Client: How can a small binder grip a site where greasy side chains lie among charged ones? My target is a bacterial RNA polymerase sigma factor.

Target sequence: MLTKWEELRLVARCVAGDDRRAFERLVEEYQQPLRRFLLNLTMGNASLTDDLAQDTFLKAYLGLRSWQGVARFKTWLFRIAMNEYYGYLRRNREILPDDPPDSIPVDERVDTAGATEARLDVERCLSVLSANERAAVLLFYLEDKPLKEISRILDMPEGTVKSHLSRAKVKMAQVR

Starting binder: DIIEELKELLKEFKTSKNWFLTLAKMIVAAEEYAASSSGEKKKKIDKALDKFLERYLSSKETPEEFEKLAQEFINSLAE

Co-folded model of the target and the binder:
């Protein structure tokens, strides 16, 4: 696992030179956390998850030289991922995240003979949330990120993040 | 040698105002110089770099704060 110092040093090598090995180390560190986040965000859509993750790392590589370094690299990476996901929703005529009733197409919450009941319960809870609510819940509860970091990732005020979390809790409590 | 290189990088910052690019170049320069050094010289560079990065990561990350910390880093290597 990379420390803050190791992350900054790897980023410096990418920014100050075209050090592909340094970027590969960043990918090795963050590919699994990013994929886990995106898989939950897309409610199990592996193909979309892998496409979003690939596009995210490509954009991070291309954009790193212009990055101002104000936040941790991992925070910036997740912000790119959210931008890619919102872009996907827009291109596929999904309701944008601000206040949508349902941000994901009518995919079924089908119980596959009870084969992974706990997993299906999580998917049911996530399916009733808007895209913003789902992202906030995942970043706060699954990724254990502080509100300040979530605010940066989602590009919204902390108060707005709190509102999404509050609404999400109510919605998820009503799921059976 | 390393001191002159770092001083030139800091001069570039004062005109470019790209403090993060300057930070990145200073980190890489210090690491390469340390890698080509041994003994007490390498240890001095590594310690100074670690202190510089620690202070930078705990700072407000503004151009003014960066310039201050970068100058202190250079000064510590000159001692």
């Amino acid at each position: 696992m990379l420390t803050k110092w190791e992350e900054l040093r790897l980023v410096a090598r990418c920014v100050a030179g075209d050090d592909r090995r340094a970027f590969e180390r960043l990918v090795e560190e963050y590919q699994q956390p990013l994929r886990r986040f995106l898989l939950n965000l897309t409610m199990g859509n592996a193909s979309l998850t892998d496409d979003l993750a690939q596009d995210t790392f490509l954009k991070a590589y291309l954009g790193l030289r212009s990055w101002q370094g104000v936040a941790r690299f991992k925070t910036w990476l997740f912000r790119i991922a959210m931008n890619e996901y919102y872009g996907y929703l827009r291109r596929n005529r999904e309701i944008l995240p601000d206040d949508p009733p349902d941000s994901i197409p009518v995919d079924e919450r089908v119980d596959t003979a009870g084969a992974t009941e706990a997993r299906l319960d999580v998917e049911r809870c996530l399916s009733v949330l808007s895209a913003n609510e789902r992202a906030a819940v995942l970043l706060f509860y699954l990724e254990d990120k502080p509100l300040k970091e979530i605010s940066r990732i989602l590009d919204m005020p902390e108060g707005t993040v709190k509102s999404h979390l509050s609404r999400a809790k109510v919605k998820m409590a009503q799921v059976r | 040698d390393i001191i002159e290189e770092l001083k030139e990088l800091l001069k570039e910052f004062k005109t470019s105002k790209n403090w993060f690019l300057t930070l990145a170049k200073m980190i890489v320069a210090a690491e390469e110089y340390a890698a080509s050094s041994s003994g007490e010289k390498k240890k001095k560079i590594d310690k100074a770099l670690d202190k510089f990065l620690e202070r930078y990561l705990s700072s407000k990350e503004t151009p003014e704060e960066f310039e201050k910390l970068a100058q202190e880093f250079i000064n510590s290597l000159a001692e």

Consultant: It has to cover the nonpolar surface while accommodating the charges. The site is mostly helical, with target W5, L8, V11, A12 and V15 near R9, R13 and R65, plus a loop from Q68 to V70. The binder meets it with its second and third helices. Every structure and binding outcome here comes from computation, not from measurement.

Client: The starting binder is the current lead, and each variant mutates whichever design leads at the time. How do you rate S to N at position 59, a loop residue with no steady target contact?

Consultant: Null for predicted affinity, most likely. N59 also has no lasting contact, so this polar swap probably goes unnoticed by the target.

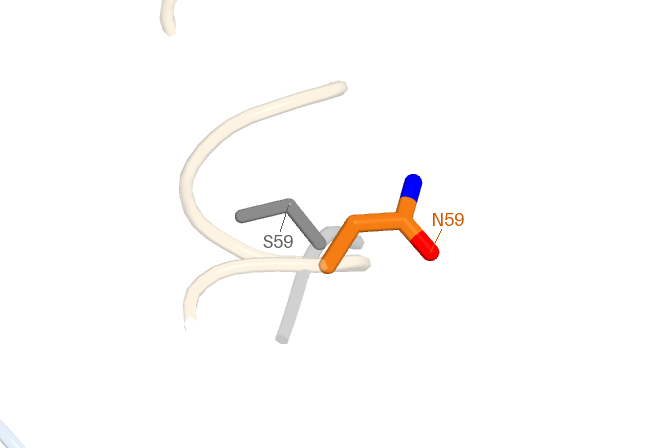
S to N at position 59, with no target residue near enough to draw; close-ups show old side chains in gray, new ones in orange and target residues in blue. Each close-up shows one of several predicted models, with close polar atoms joined by dashes; a bond that most other predictions lack is treated as absent in the text.

Client: Does I to V at position 27, with Y to R at position 56, hold the target more firmly? Both original residues lie against target L8, and I27 also meets A12.

Consultant: No, less firmly in the prediction, and no reliable binding arrangement emerges. Shortening one side chain and charging the other may uncover the nonpolar patch, but their effects can't be separated.

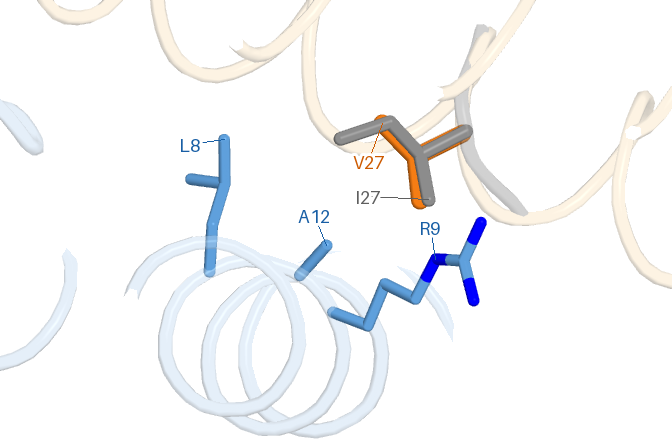
I to V at position 27, with target L8, R9 and A12.

Client: What is the impact of N to D at position 18 with E to A at position 65? Neither original residue, in a loop and the fourth helix respectively, steadily touches the target.

Consultant: Predicted binding strength increases greatly, making this the current lead. D18 forms a salt bridge with target R65, while binder A65 makes no contact. Binder F20 and L21 also settle against R65, and L53 reaches target L8, though I27 and Y56 stop packing on L8 and F20 leaves target G69. The new charge pair is a plausible cause, but neither mutation appears alone.

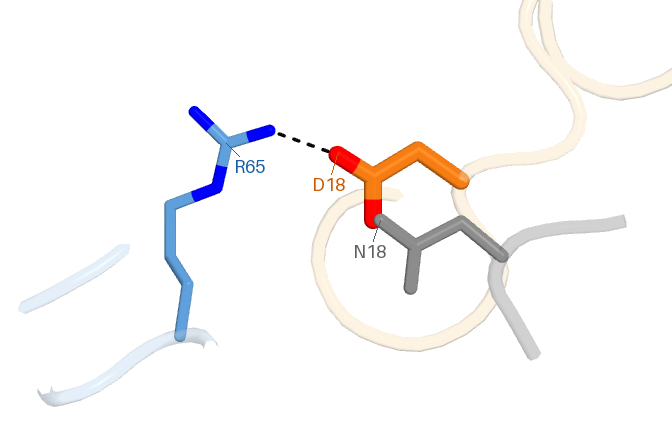
N to D at position 18, with target R65.

Client: Rate A to F at position 24, where the second helix rests on target A12 and V15.

Consultant: Strongly negative for predicted affinity, with no convincing complex. The helices approach closely here, and a broad, rigid ring probably cannot fit between them.

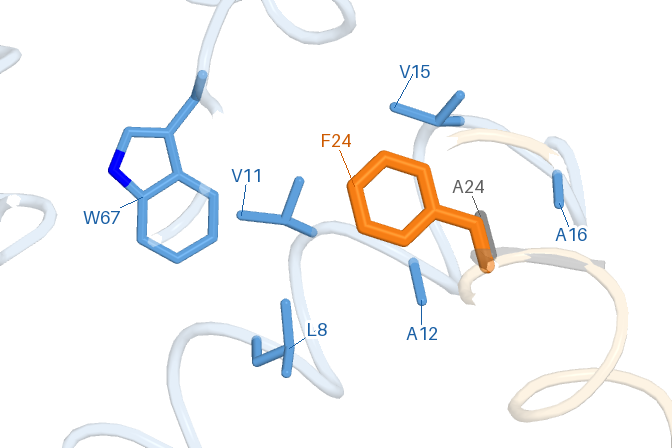
A to F at position 24, with target residues including A12 and V15.

Client: Is the grip firmer with E to Y at position 31? This second-helix glutamate lies along target R9 and forms salt bridges with R9 and R13.

Consultant: No, the expected grip is far weaker, and the binder finds no dependable placement. Tyrosine is neutral, so the likely cost is losing the negative charge that pairs with both arginines.

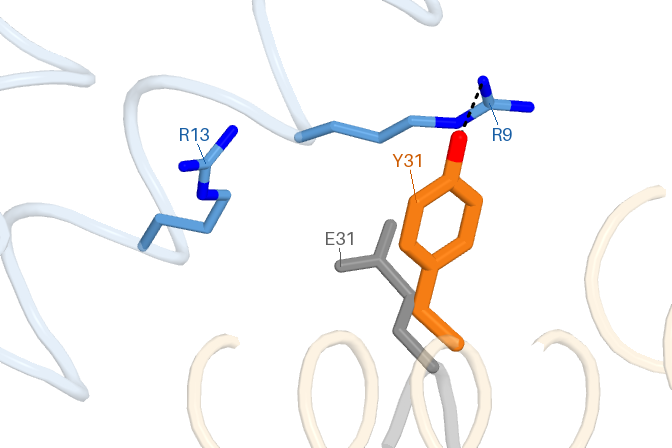
E to Y at position 31, with target R9 and R13.

Client: What follows from W to T at position 19 with Y to N at position 56? W19 grazes target Q68, and Y56 hydrogen-bonds to that residue's backbone.

Consultant: Computed binding strength falls sharply, leaving no trustworthy structure. Asparagine may be too short to keep that bond, and removing two aromatics could unsettle the binder itself. Either mutation might be responsible.

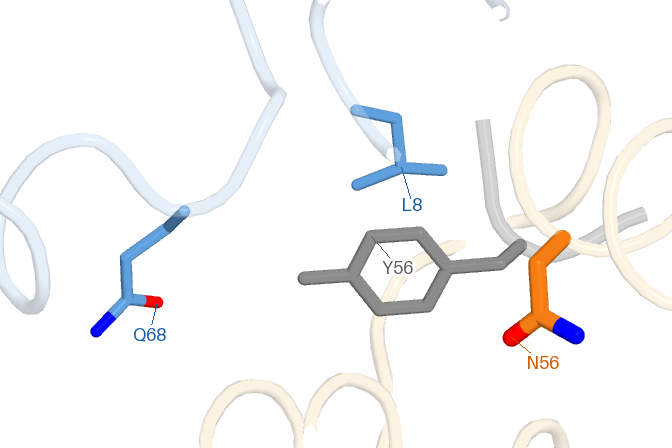
Y to N at position 56, with target L8 and Q68.

Client: Rate F to H at position 20 with E to Q at position 31. F20 nestles among target L8, V11, R65, W67 and Q68, while E31 pairs with R9 and R13.

Consultant: Very negative in the model, with no credible docking. Histidine brings polarity into a largely greasy pocket, and glutamine keeps glutamate's shape without its charge. Both could hurt, in unknown proportions.

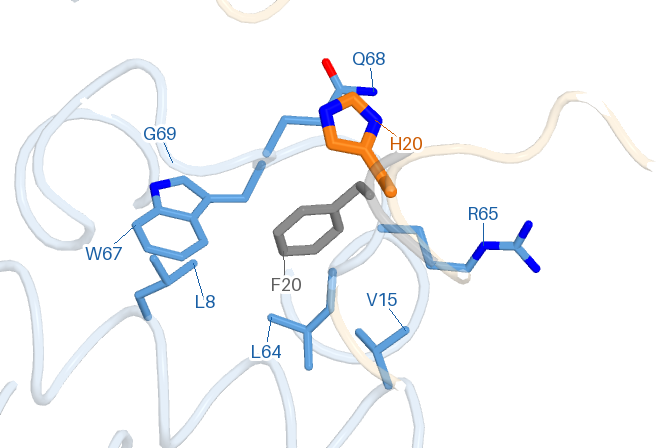
F to H at position 20, with the variant overlaid on the earlier design's pose and target residues including L8, R65, W67 and Q68.

Client: Does L to G at position 53 tighten the hold? That third-helix leucine sits against target L8 and R9.

Consultant: Yes, the modelled hold is firmer, and this becomes the current lead. G53 only brushes target W5, but binder I27 now meets W5 and L8, and L49 meets W5 as E54 lets it go. Glycine usually destabilizes helices, yet here removing the side chain seems to let its neighbors close around the tryptophan.

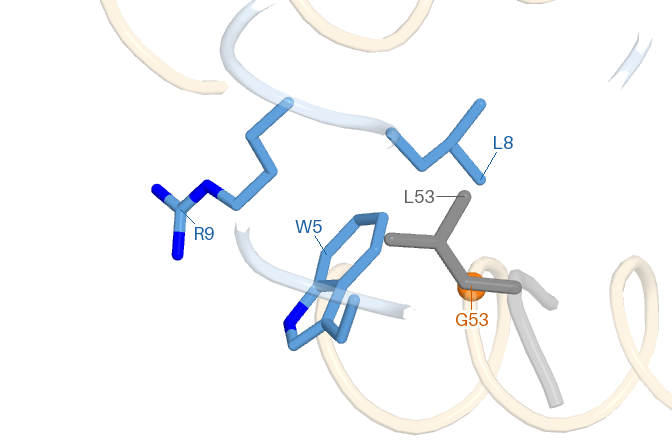
L to G at position 53, with target W5, L8 and R9.

Client: How does E to I at position 67 affect binding? It is in the fourth helix, with no regular target contact.

Consultant: Predicted strength is essentially unaffected. I67 stays off the interface too, so the added hydrophobic surface apparently has nothing on the target to cover.

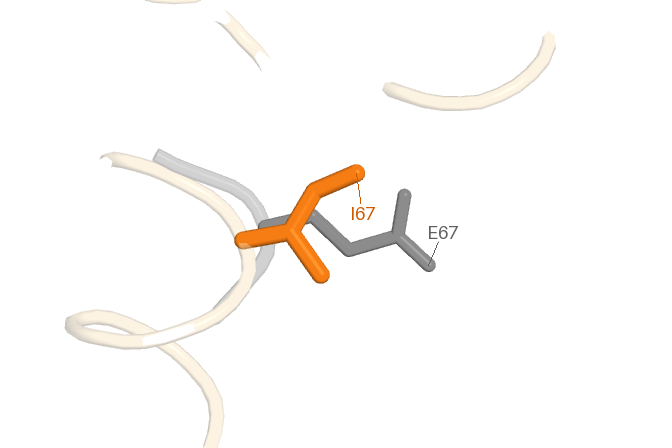
E to I at position 67, with no target residue close enough to show.

Client: Rate W to D at position 19 with E to Y at position 31. W19 now has no steady contact, while E31 still bridges target R9 and R13.

Consultant: Negative, most likely, for computed affinity. D19 makes no contact, and Y31 just skims R9. Binder A24 loses target V15, Y56 stops packing on L8, and L57 trades W5 for G69. The missing salt bridges fit the earlier setbacks at position 31, though D19 may contribute.

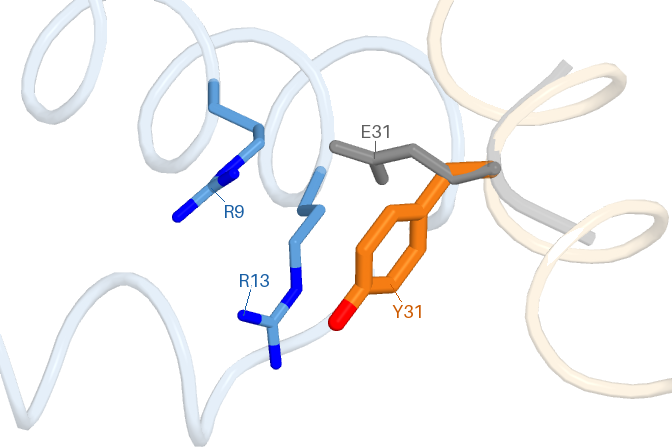
E to Y at position 31, with target R9 and R13.

Client: Is the target held more tightly with D to E at position 50? This third-helix aspartate hydrogen-bonds to target W5.

Consultant: No, about as tightly, by prediction. E50 lies against W5 instead of bonding to it. Binder L57 shifts from target W5 to G69, and Y56 loses its packing on L8. The longer acid seems to exchange one workable arrangement for another. The mutation isn't kept.

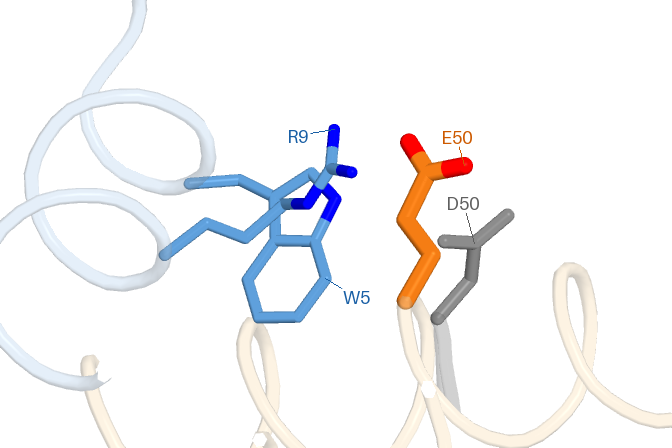
D to E at position 50, with target W5 and R9.

Client: What about D to E at position 50 together with K to V at position 60? D50 has that bond to target W5, and loop residue K60 has no stable contact.

Consultant: Expected binding strength holds level. E50 and its neighbors rearrange as before, and V60 stays clear of the target, so the valine appears to add nothing.

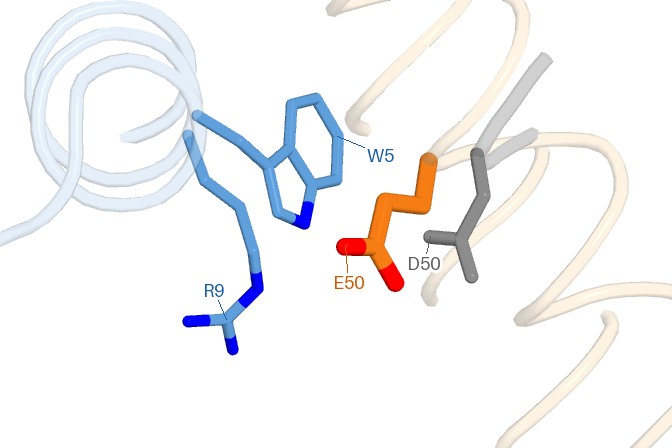
D to E at position 50 in the double variant, with target W5 and R9.

Client: Rate K to E at position 43, a third-helix residue that doesn't engage the target.

Consultant: Probably null for modelled affinity. E43 finds no partner either, suggesting that simply making the binder more negative isn't enough.

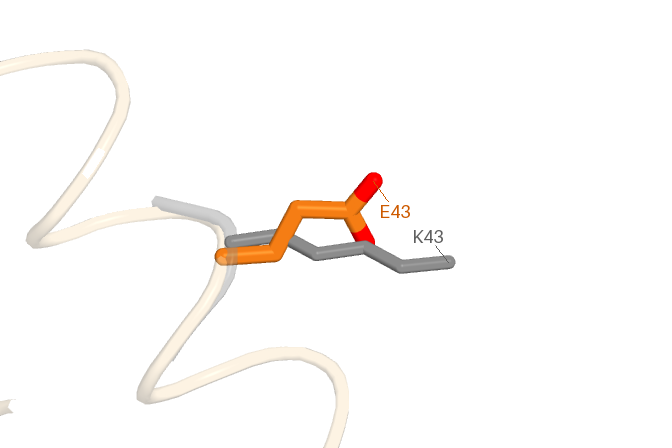
K to E at position 43, with no target residue within drawing range.

Client: Does A to S at position 24, against target A12 and V15, give a firmer complex?

Consultant: No, the computed complex is about as firm. S24 keeps both contacts, presumably because it is nearly as compact as alanine.

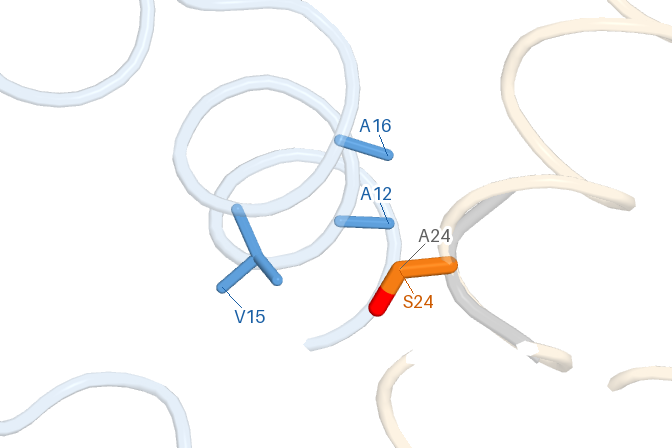
A to S at position 24, with target A12, V15 and A16.

Client: What is the effect of A to M at position 24 with D to E at position 50? Those residues meet target A12 and V15, and target W5, respectively.

Consultant: Predicted strength is little changed. M24 keeps both contacts and adds target V11, binder V28 gains A12, and E31 stops packing along R9. E50 rests on W5, with the same shifts at binder Y56 and L57. Methionine can probably bend into space that phenylalanine couldn't use, although that ring was placed in an earlier lead.

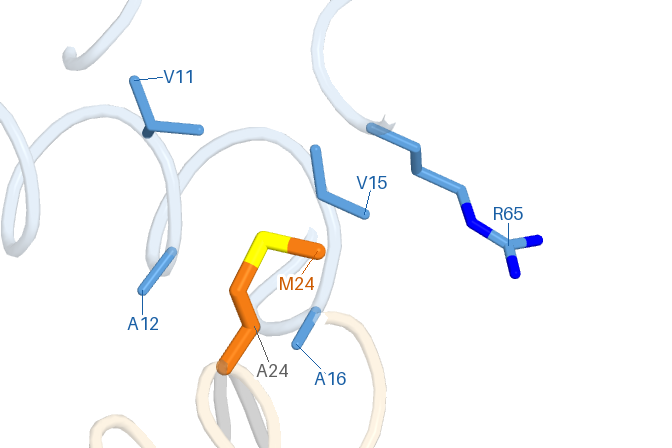
A to M at position 24, with target residues including V11, A12 and V15.

Client: Rate E to D at position 61, a loop residue lightly touching target Q68, G69 and V70.

Consultant: Most likely null in the prediction. The shorter D61 only grazes V70, so those glancing contacts seem to contribute little.

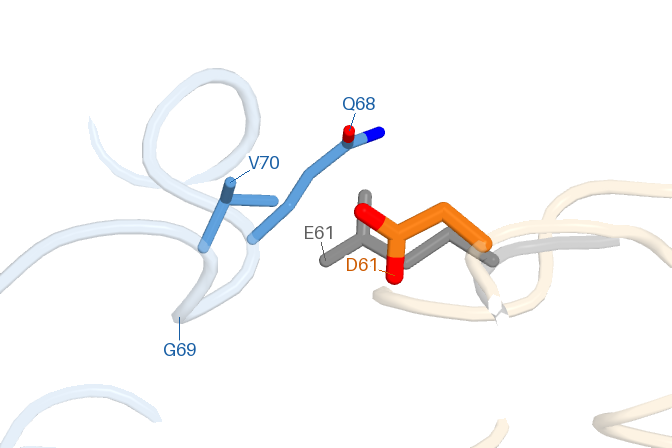
E to D at position 61, with target Q68, G69 and V70.

Client: Does L to Q at position 49 strengthen the hold? This third-helix leucine leans on target W5.

Consultant: No, the expected hold is much the same. Q49 still lies against W5, though binder E31 loses its packing on target R9. This edge of the ring apparently accepts a polar neighbor of similar size.

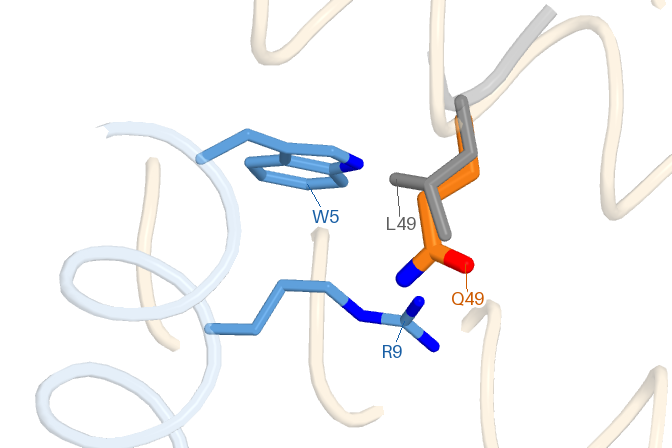
L to Q at position 49, with target W5 and R9.

Client: How do L to V at position 23 and L to I at position 57 affect binding? L23 touches target L8, and L57 covers K4, W5 and L8.

Consultant: Modelled strength stays about level. V23 loses contact, I57 keeps only K4 and W5, and binder V28 gains target A12. The other residues around L8 may be enough to cover it.

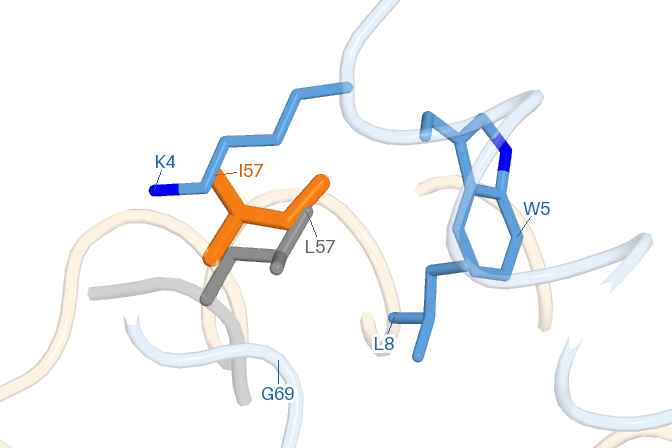
L to I at position 57, with target K4, W5, L8 and G69.

Client: Which design comes out best?

Consultant: The one carrying N to D at position 18, L to G at position 53 and E to A at position 65. It is predicted to bind far better than the start, with a confidently modelled interface.

Its sequence: DIIEELKELLKEFKTSKDWFLTLAKMIVAAEEYAASSSGEKKKKIDKALDKFGERYLSSKETPEAFEKLAQEFINSLAE

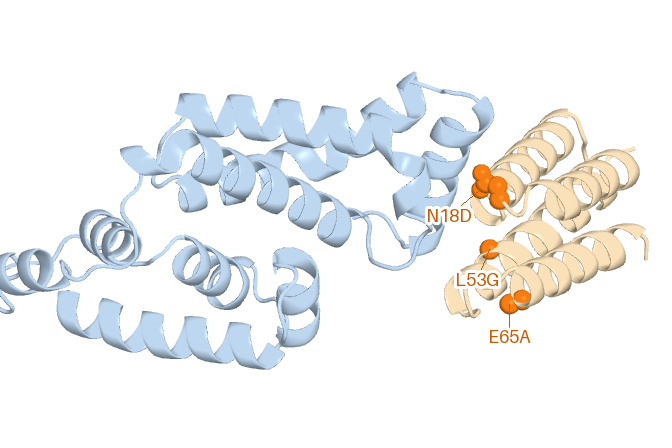
The final complex, with the target pale blue, the binder pale orange and side chains that differ from the start as orange spheres.

Client: So what does this target want from a binder?

Consultant: The predictions favor a nonpolar center flanked by acids. Binder E31 pairs with target R9 and R13, and D18 with target R65, although D18's benefit is never isolated. Between them, binder F20 and I27 cover the patch around target L8, and Y56 adds packing and a hydrogen bond to the backbone of target Q68. Support for those three comes only from paired mutations.

Position 24 suits a small or flexible side chain. Glycine is favored over leucine at 53, apparently letting binder I27 and L49 join D50 and L57 around target W5. Positions 49 and 50 allow some variation, and changes to surface residues such as 43, 59 and 67 bring no predicted gain.

The models argue against a rigid ring at 24, losing the negative charge at 31, and combinations that shrink the central side chains while making them more polar.